# Mutating an antibody Fv against bacterioferritin-associated ferredoxin

The starting design was an antibody Fv modelled against bacterioferritin-associated ferredoxin from Gammaproteobacteria.

Target: MFVCICNGVTDTQIRSAVEEGIVSSYKSLTKTLDVGTCCGKCKSCAKDILREAVQDNSYQQSFSNGLVLASYPA

Starting design: VH: QVQLVQSGAEVKKPGASVKVSCKASGYNSDRGSVHWVRQAPGQGLEWMGRIARDPGLDKYAPRLQDRVTMTRDTSTSTVYMELSSLRSEDTAVYYCARYGYQYYLYWGQGTTVTVSS VL: DVVMTQSPLSLPVTLGQPASISCKSSQSLTDEDGRRDLNWFQQRPGQSPRRLIYWASRRDSGVPDRFSGSGSGTDFTLKISRVEAEDVGVYYCMQSVDDFWTFGQGTRLEIK

Structure prediction before any mutation:
């Protein structure tokens, strides 16, 4: 649902940006999706969603790829 | 494992357009945006922009936004970069790069585009 | 606009000796929680770029541990503890904090 009502940013949009590798820090999130630039009330919620998404994306990437790694460099 | 294969070298005249393709193959759960980076002869890397699964996350470099278009054909796992109104300074190797699993960044082999009179 | 400045631009190194490359940004790449949006790339002669380091210090899969990254804020460093012949190439830092990718000018590493 909406995380930043002022700028119309949803939790799904934050999760998508992390999943696609576009953002992984709060600073980059604010510049990419304009979270927290209007009123700042959404900062804590946006940070929690970002942290969860970064953790989930790291886990998903590792778990999804964990059994088939032969093609990675080195 | 993801492999990115780009279309072949192109020779163009000033004022023309070029469309470079980047096809993903191999095991692929497409989870990442595709970036385009170019490199003029003897020069450094220049980011051109990205195309994302979510169109709201697409972004073009300001220097090129009037001339660059990126599109996707999901049925063939292919992304395209089109650069119009070519000039001699657009002579470069054009690379696609795509995020995949574990934040790993996969690169195409590069496409040489030569713009000459 | 974030400007990325590398030094040195040319780095001749004796085989087996350490190398160090500096990257400075015009604005902080570190957020208040310590995440650092700074990357290092290697481009060997005639090859595509390859990312070595992300989040300033995290090595990508398959990158030898002789490569290490450090720094925060506006000042970052890539170190190679013992240069090998295969390390010849150009090294780029890149920031991703402002919705754009901005590369440094590159540092050409050569064996002297």
């Amino acid at each position: 649902m909406f995380v930043c009502i002022c700028n119309g940013v949803t939790d799904t949009q934050i999760r998508s940006a992390v999943e696609e590798g576009i953002v992984s820090s709060y600073k980059s999130l604010t510049k990419t999706l304009d979270v927290g630039t209007c009123c700042g009330k959404c900062k804590s919620c946006a940070k929690d969603i970002l942290r969860e998404a970064v953790q989930d994306n790291s886990y998903q990437q590792s778990f999804s790829n964990g059994l088939v790694l032969a093609s990675y460099p080195a | 494992q993801v492999q990115l294969v780009q279309s072949g070298a192109e020779v163009k005249k000033p004022g023309a357009s070029v469309k470079v393709s980047c096809k993903a193959s191999g095991y692929n759960s497409d989870r990442g945006s595709v970036h385009w980076v170019r490199q003029a002869p003897g020069q450094g890397l220049e980011w051109m922009g990205r195309i994302a699964r979510d169109p709201g996350l697409d972004k073009y470099a300001p220097r090129l936004q009037d001339r660059v278009t990126m599109t996707r054909d999901t049925s063939t796992s292919t992304v395209y970069m089109e650069l119009s109104s070519l000039r001699s300074e657009d002579t470069a190797v054009y690379y696609c790069a795509r995020y995949g699993y574990q934040y790993y960044l996969y690169w195409g082999q590069g496409t040489t585009v030569t713009v000459s009179s | 606009d974030v400007v990325m400045t590398q030094s040195p631009l040319s780095l001749p190194v004796t085989l087996g000796q350490p190398a160090s490359i500096s990257c400075k940004s015009s604005q902080s790449l570190t957020d208040e929680d310590g995440r650092r949006d700074l990357n290092w790339f290697q481009q060997r002669p005639g090859q595509s770029p390859r990312r070595l380091i992300y989040w300033a210090s995290r090595r990508d899969s398959g990158v030898p541990d002789r490569f290490s990254g450090s720094g925060s804020g506006t000042d970052f460093t890539l170190k190679i503890s013992r240069v090998e012949a295969e390390d010849v190439g150009v090294y780029y830092c890149m920031q991703s904090v402002d919705d754009f990718w901005t590369f440094g000018q590159g540092t050409r590493l050569e064996i002297k």

All structures and binding changes here were computed, and none was measured. Binder residues carry H: (heavy chain) or L: (light chain), target residues have no prefix, and numbering is sequential along each chain.

The Fv straddled the target loop from Gly21 to Ser25 and the neighbouring helices. The heavy chain gathered around Glu20 and Ile22, with CDR-H3 reaching Gln61. The light chain covered Ser24 to Lys27 and reached Lys43 and Lys47.

## L:Asp37 to Leu

L:Asp37, in CDR-L1, hydrogen-bonded to Ser25. The Leu variant looked like a worse binder than the parent sequence in the prediction. It could not be placed reliably, but leucine cannot form that hydrogen bond, which probably mattered.

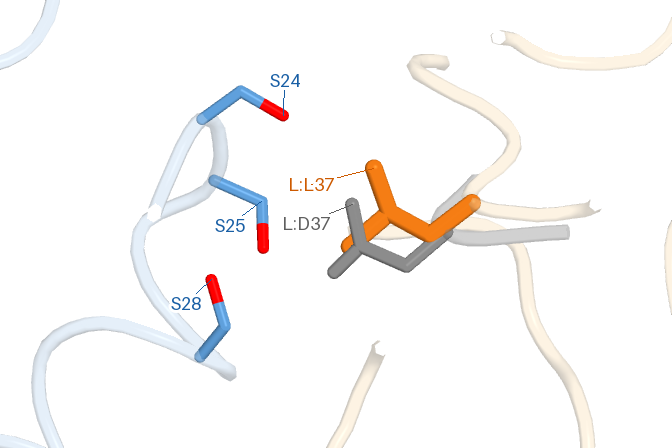
L:Asp37 to Leu, with the old side chain gray, the new one orange, and target Ser24, Ser25 and Ser28 blue. These views use one predicted model apiece and draw its polar contacts as dashes; the text goes by what most predictions agree on, which may be fewer bonds.

## L:Asp33 to Trp

L:Asp33, also in CDR-L1, formed a salt bridge with Lys47. After mutation to Trp, the Fv was predicted to bind more loosely. No dependable pose emerged; losing the charge pair was a plausible cause.

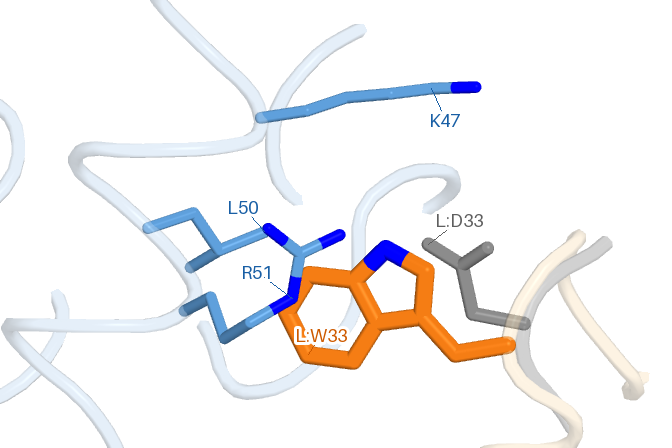
L:Asp33 to Trp beside target Lys47, Leu50 and Arg51.

## L:Ser61 to Ile

L:Ser61, in CDR-L2, only grazed Pro73. With Ile there, the variant was expected to match the parent sequence. Isoleucine found no lasting contact, suggesting a peripheral position, and was not kept.

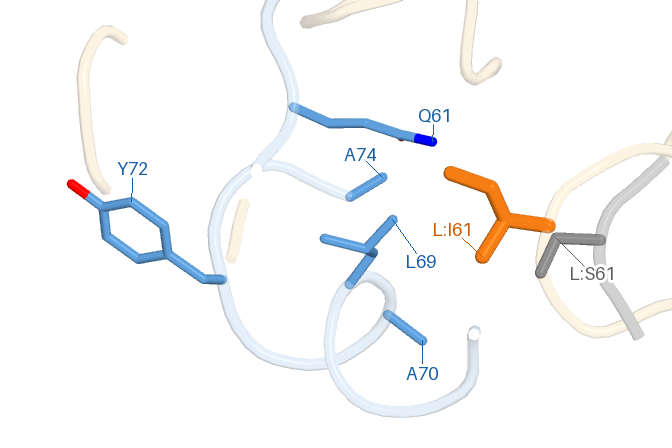
L:Ser61 to Ile near target Gln61, Leu69 and Tyr72.

## H:Tyr104 to Arg

H:Tyr104, in CDR-H3, also brushed Pro73. With Arg, computed binding improved, and this variant became the parent sequence. Arginine made only glancing contact with Gln61, too little to explain the gain.

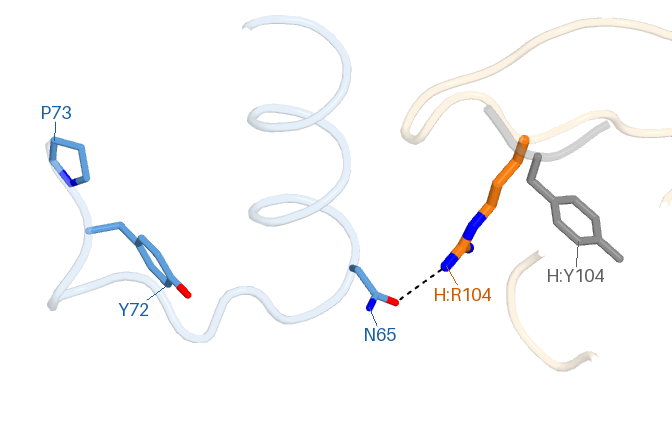
H:Tyr104 to Arg near target Asn65, Tyr72 and Pro73.

## H:Arg50 to Trp

H:Arg50, in CDR-H2, rested against Ile22. The Trp variant looked like a far worse binder than the parent sequence in the model. Its placement was uncertain, but a rigid indole may not have fitted where flexible arginine did.

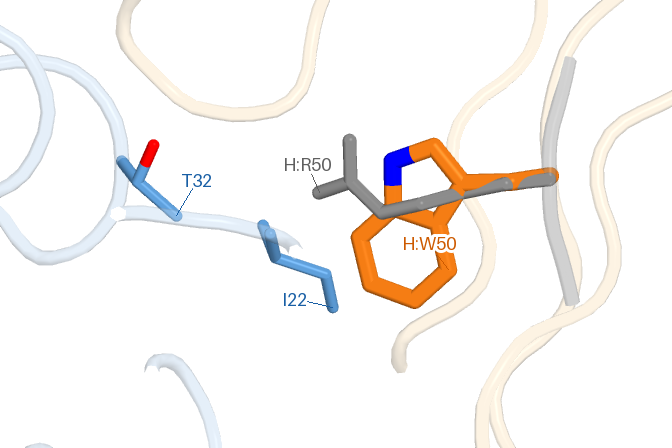
H:Arg50 to Trp, overlaid on the parent pose, with target Ile22 and Thr32.

## H:Arg53 to Ala, H:Leu57 to Val, H:Tyr101 to Leu and L:Glu32 to Arg

In CDR-H2, H:Arg53 lay against Glu20 and made a backbone hydrogen bond to it, while H:Leu57 contacted Ala17 and Ile22. H:Tyr101 (CDR-H3) skimmed Gln60 and Gln61, and L:Glu32 (CDR-L1) formed salt bridges with Lys43 and Lys47.

After all four mutations, the Fv was predicted to bind far more loosely, and it had no trustworthy pose. Arginine facing the lysines was a natural suspect, though no mutation was isolated.

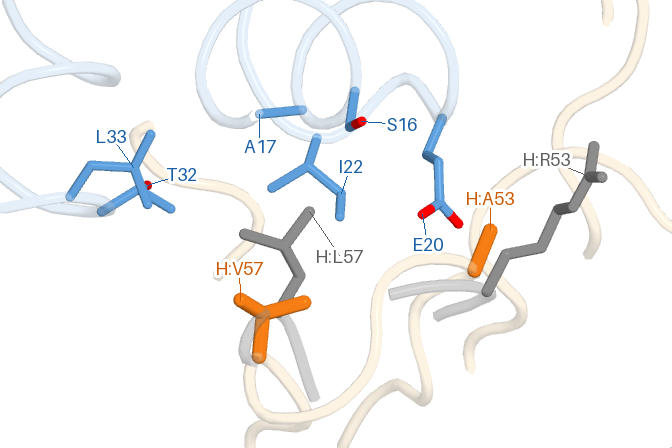
H:Leu57 to Val and H:Arg53 to Ala, overlaid on the parent pose, with target Ala17, Glu20 and Ile22.

## H:Tyr103 to Ser

In the parent sequence, H:Tyr103 of CDR-H3 sat against Gly21. With Ser substituted, the parent was expected to remain the better binder. Serine merely brushed Asn57 and Gln61, and was probably too small to replace the ring's packing.

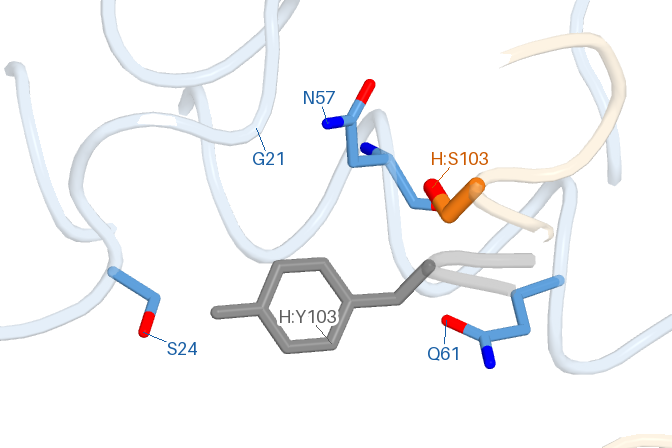
H:Tyr103 to Ser with target Gly21, Ser24, Asn57 and Gln61.

## L:Arg35 to Tyr

L:Arg35, in CDR-L1, hydrogen-bonded to the Ser24 backbone and leaned on Ser25. With Tyr, computed binding worsened sharply. The pose was unresolved, but tyrosine probably could not reproduce arginine's flexible reach to that backbone.

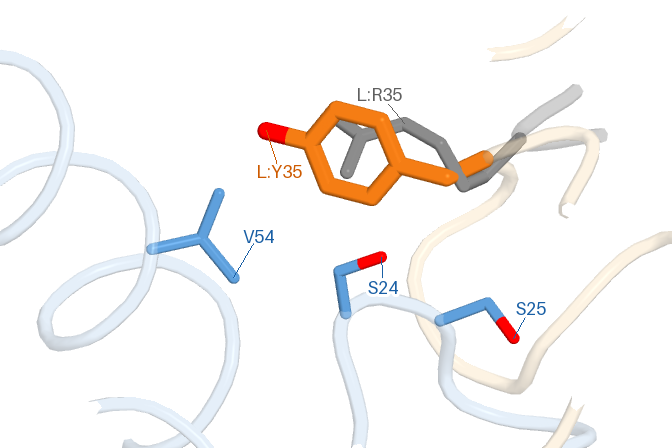
L:Arg35 to Tyr, overlaid on the parent pose, with target Ser24, Ser25 and Val54.

## H:Tyr103 to Phe

This mutation removed only the hydroxyl from the ring lying against Gly21. The Phe variant looked like a better binder than the parent sequence in the prediction and was carried forward.

Phenylalanine nestled among Val18, Gly21, Ser24, Val54 and Asn57. Together with the serine result, this suggested a partly hydrophobic pocket that suited a ring but had little use for a polar tip.

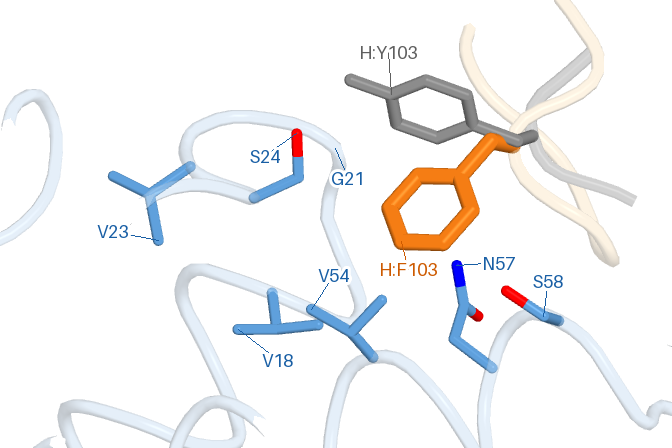
H:Tyr103 to Phe with target Val18, Gly21, Ser24, Val54 and Asn57.

## H:Tyr99 to Ile

H:Tyr99, in CDR-H3, covered Glu20 and Gly21. After mutation to Ile, the Fv was predicted to bind about as before, and the parent sequence stayed.

Isoleucine touched both residues lightly. H:Gly100 gained a backbone hydrogen bond to Asn57, while H:Arg31 lost its bond to Asn57 and H:Tyr101 left Gln60. These shifts may have roughly cancelled.

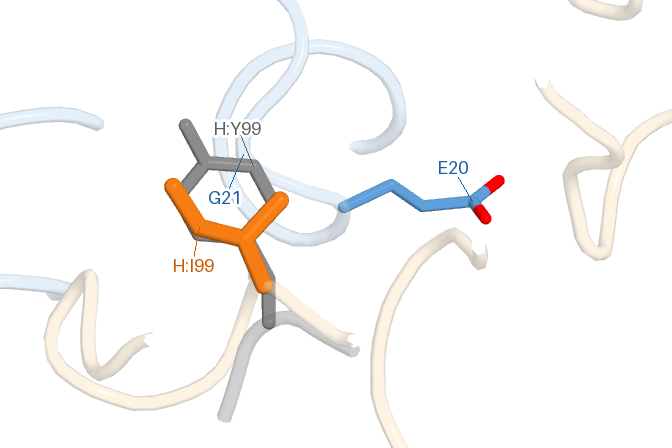
H:Tyr99 to Ile beside target Glu20 and Gly21.

## H:Leu57 to Tyr

H:Leu57 made nonpolar contact with Ala17 and Ile22. With Tyr in its place, the parent sequence was expected to be much the better binder. No reliable pose was found; the larger ring may have crowded this patch.

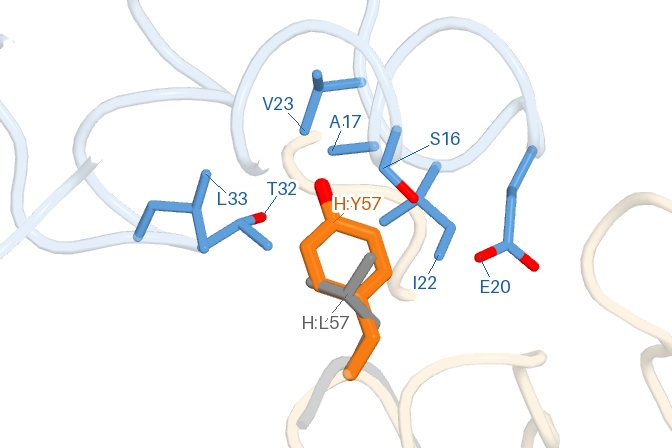
H:Leu57 to Tyr, overlaid on the parent pose, with target Ala17, Ile22 and Leu33.

## L:Asp33 to Tyr

L:Asp33 still paired with Lys47. With Tyr, computed binding worsened greatly, and the complex could not be placed with confidence. Both aromatic replacements removed the negative charge, supporting a role for the salt bridge, although their bulk may also have hurt.

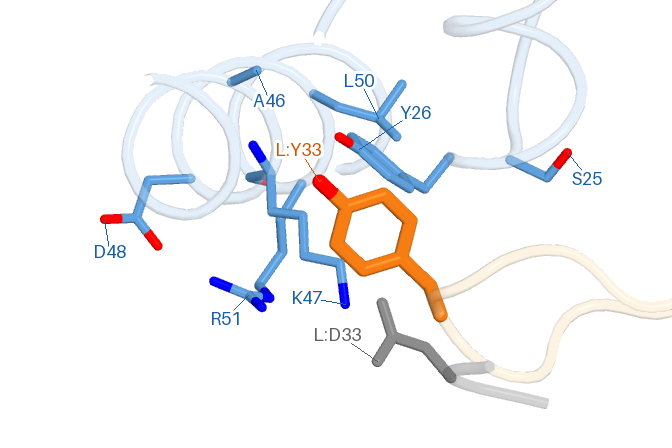
L:Asp33 to Tyr, overlaid on the parent pose, with target Tyr26, Lys47 and Leu50.

## H:Tyr99 to Gly

This mutation removed the side chain covering Glu20 and Gly21. The Gly variant looked like a far worse binder than the parent sequence in the model.

Glycine only grazed Glu20. Backbone hydrogen bonds appeared from H:Gly100 and H:Gln102 to Asn57, and from H:Tyr101 to Glu19. However, the H:Arg31 and H:Tyr101 contacts lost with isoleucine vanished again, and H:Ser33 also came away from Ile22. Since isoleucine was tolerated, the position probably needed bulk or a less flexible backbone more than a ring.

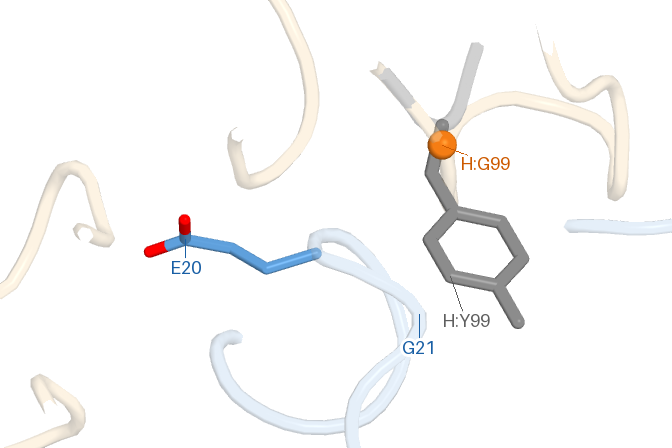
H:Tyr99 to Gly beside target Glu20 and Gly21.

## H:Gln102 to Gly, H:Arg104 to Asn, L:Ser96 to Thr and L:Asp99 to Asn

In CDR-H3, H:Gln102 shared a backbone hydrogen bond with Asn57, contacted Gln60 and hydrogen-bonded to Ser71, while H:Arg104 now had no consistent partner. In CDR-L3, L:Ser96 brushed Ser28, and L:Asp99 lay against Thr32 and hydrogen-bonded to it. After these mutations, the Fv was predicted to bind tighter, and all four were kept.

H:Gly102 retained a backbone bond to Asn57, H:Asn104 grazed Gln61, and L:Thr96 still brushed Ser28. L:Asn99 touched Thr32 without the hydrogen bond, and H:Arg31 lost its bond to Asn57. These contacts did not explain the gain, and no single mutation could be credited.

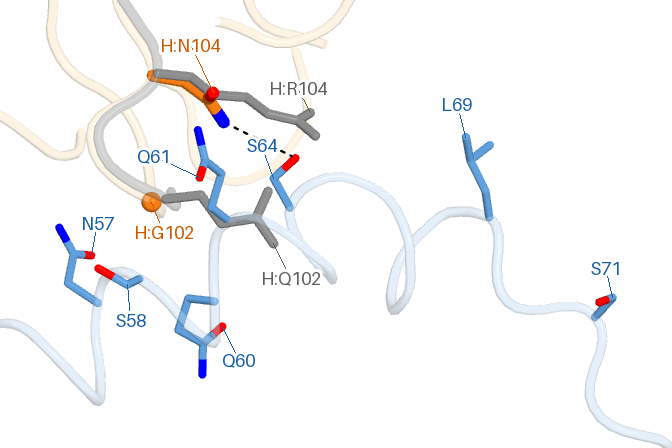
H:Gln102 to Gly and H:Arg104 to Asn with target Asn57, Gln60, Gln61 and Ser71.

## H:Asp54 to Asn

H:Asp54, in CDR-H2, hydrogen-bonded to Glu20 through its backbone. With Asn there, the variant was expected to match the parent sequence, and it was not kept. The bond persisted and H:Arg31 gained contact with Glu19. A backbone interaction would plausibly be indifferent to so similar a side chain.

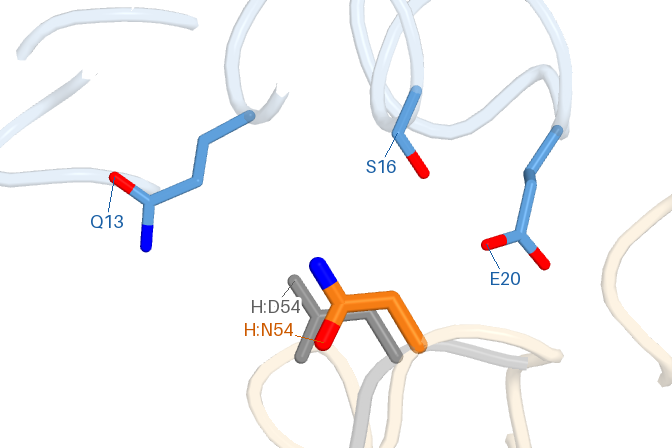
H:Asp54 to Asn near target Gln13, Ser16 and Glu20.

## H:Ser33 to Ala, H:Ala52 to Val, H:Leu57 to Ile and H:Tyr99 to Phe

H:Ser33 (CDR-H1) hydrogen-bonded to the Glu20 backbone and contacted Ile22, and H:Ala52 (CDR-H2) skimmed both residues. H:Leu57 met Ala17, Ile22 and Leu33, while H:Tyr99 covered Glu20 and Gly21.

With all four mutations, computed binding worsened severely, leaving no credible pose. Losing the serine hydroxyl or adding branched side chains near Ile22 could have contributed, but the effects could not be separated.

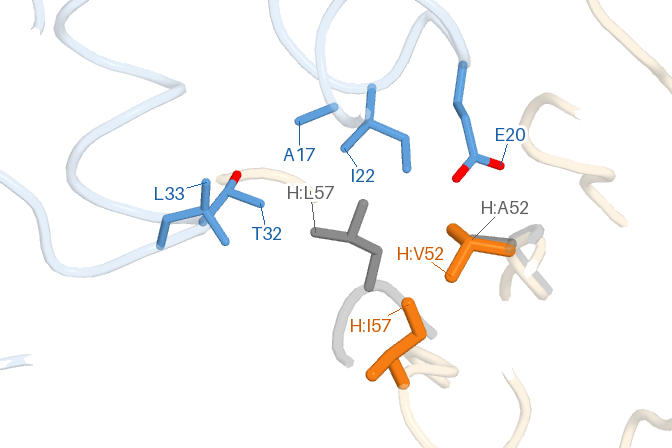
H:Leu57 to Ile and H:Ala52 to Val, overlaid on the parent pose, with target Ala17, Glu20 and Ile22.

## The resulting design

The best design combined H:Gln102 to Gly, H:Tyr103 to Phe, H:Tyr104 to Asn (by way of Arg), L:Ser96 to Thr and L:Asp99 to Asn. It was predicted to bind far better than the start, with moderate confidence in the modelled interface.

Final design: VH: QVQLVQSGAEVKKPGASVKVSCKASGYNSDRGSVHWVRQAPGQGLEWMGRIARDPGLDKYAPRLQDRVTMTRDTSTSTVYMELSSLRSEDTAVYYCARYGYGFNLYWGQGTTVTVSS VL: DVVMTQSPLSLPVTLGQPASISCKSSQSLTDEDGRRDLNWFQQRPGQSPRRLIYWASRRDSGVPDRFSGSGSGTDFTLKISRVEAEDVGVYYCMQTVDNFWTFGQGTRLEIK

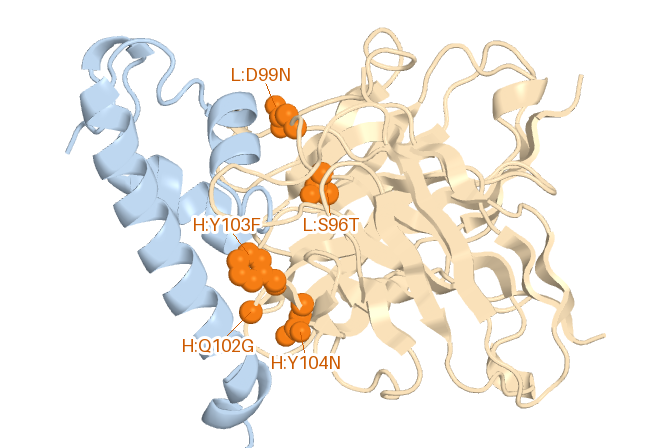
The final complex, with the target pale blue, the binder pale orange and the changed side chains as orange spheres.

## What this target wants from a binder

The predictions favored a close fit around Glu20 to Ser25. On the heavy chain, that meant phenylalanine at H:103 for the pocket between Val18 and Val54, and a substantial side chain such as Tyr or Ile at H:99. It also meant retaining H:Ser33, H:Arg50 and H:Leu57 around Ile22, with the CDR-H2 backbone bonding to Glu20.

On the light chain, they favored polar partners: L:Arg35 and L:Asp37 for Ser24 and Ser25, and acidic L:Glu32 and L:Asp33 facing the Lys43 and Lys47 patch.

L:61, H:54 and H:104 tolerated the substitutions tried. The changes to avoid, according to the predictions, were large aromatics at H:50, H:57, L:33 or L:35, leucine at L:37, and very small residues at H:99 or H:103.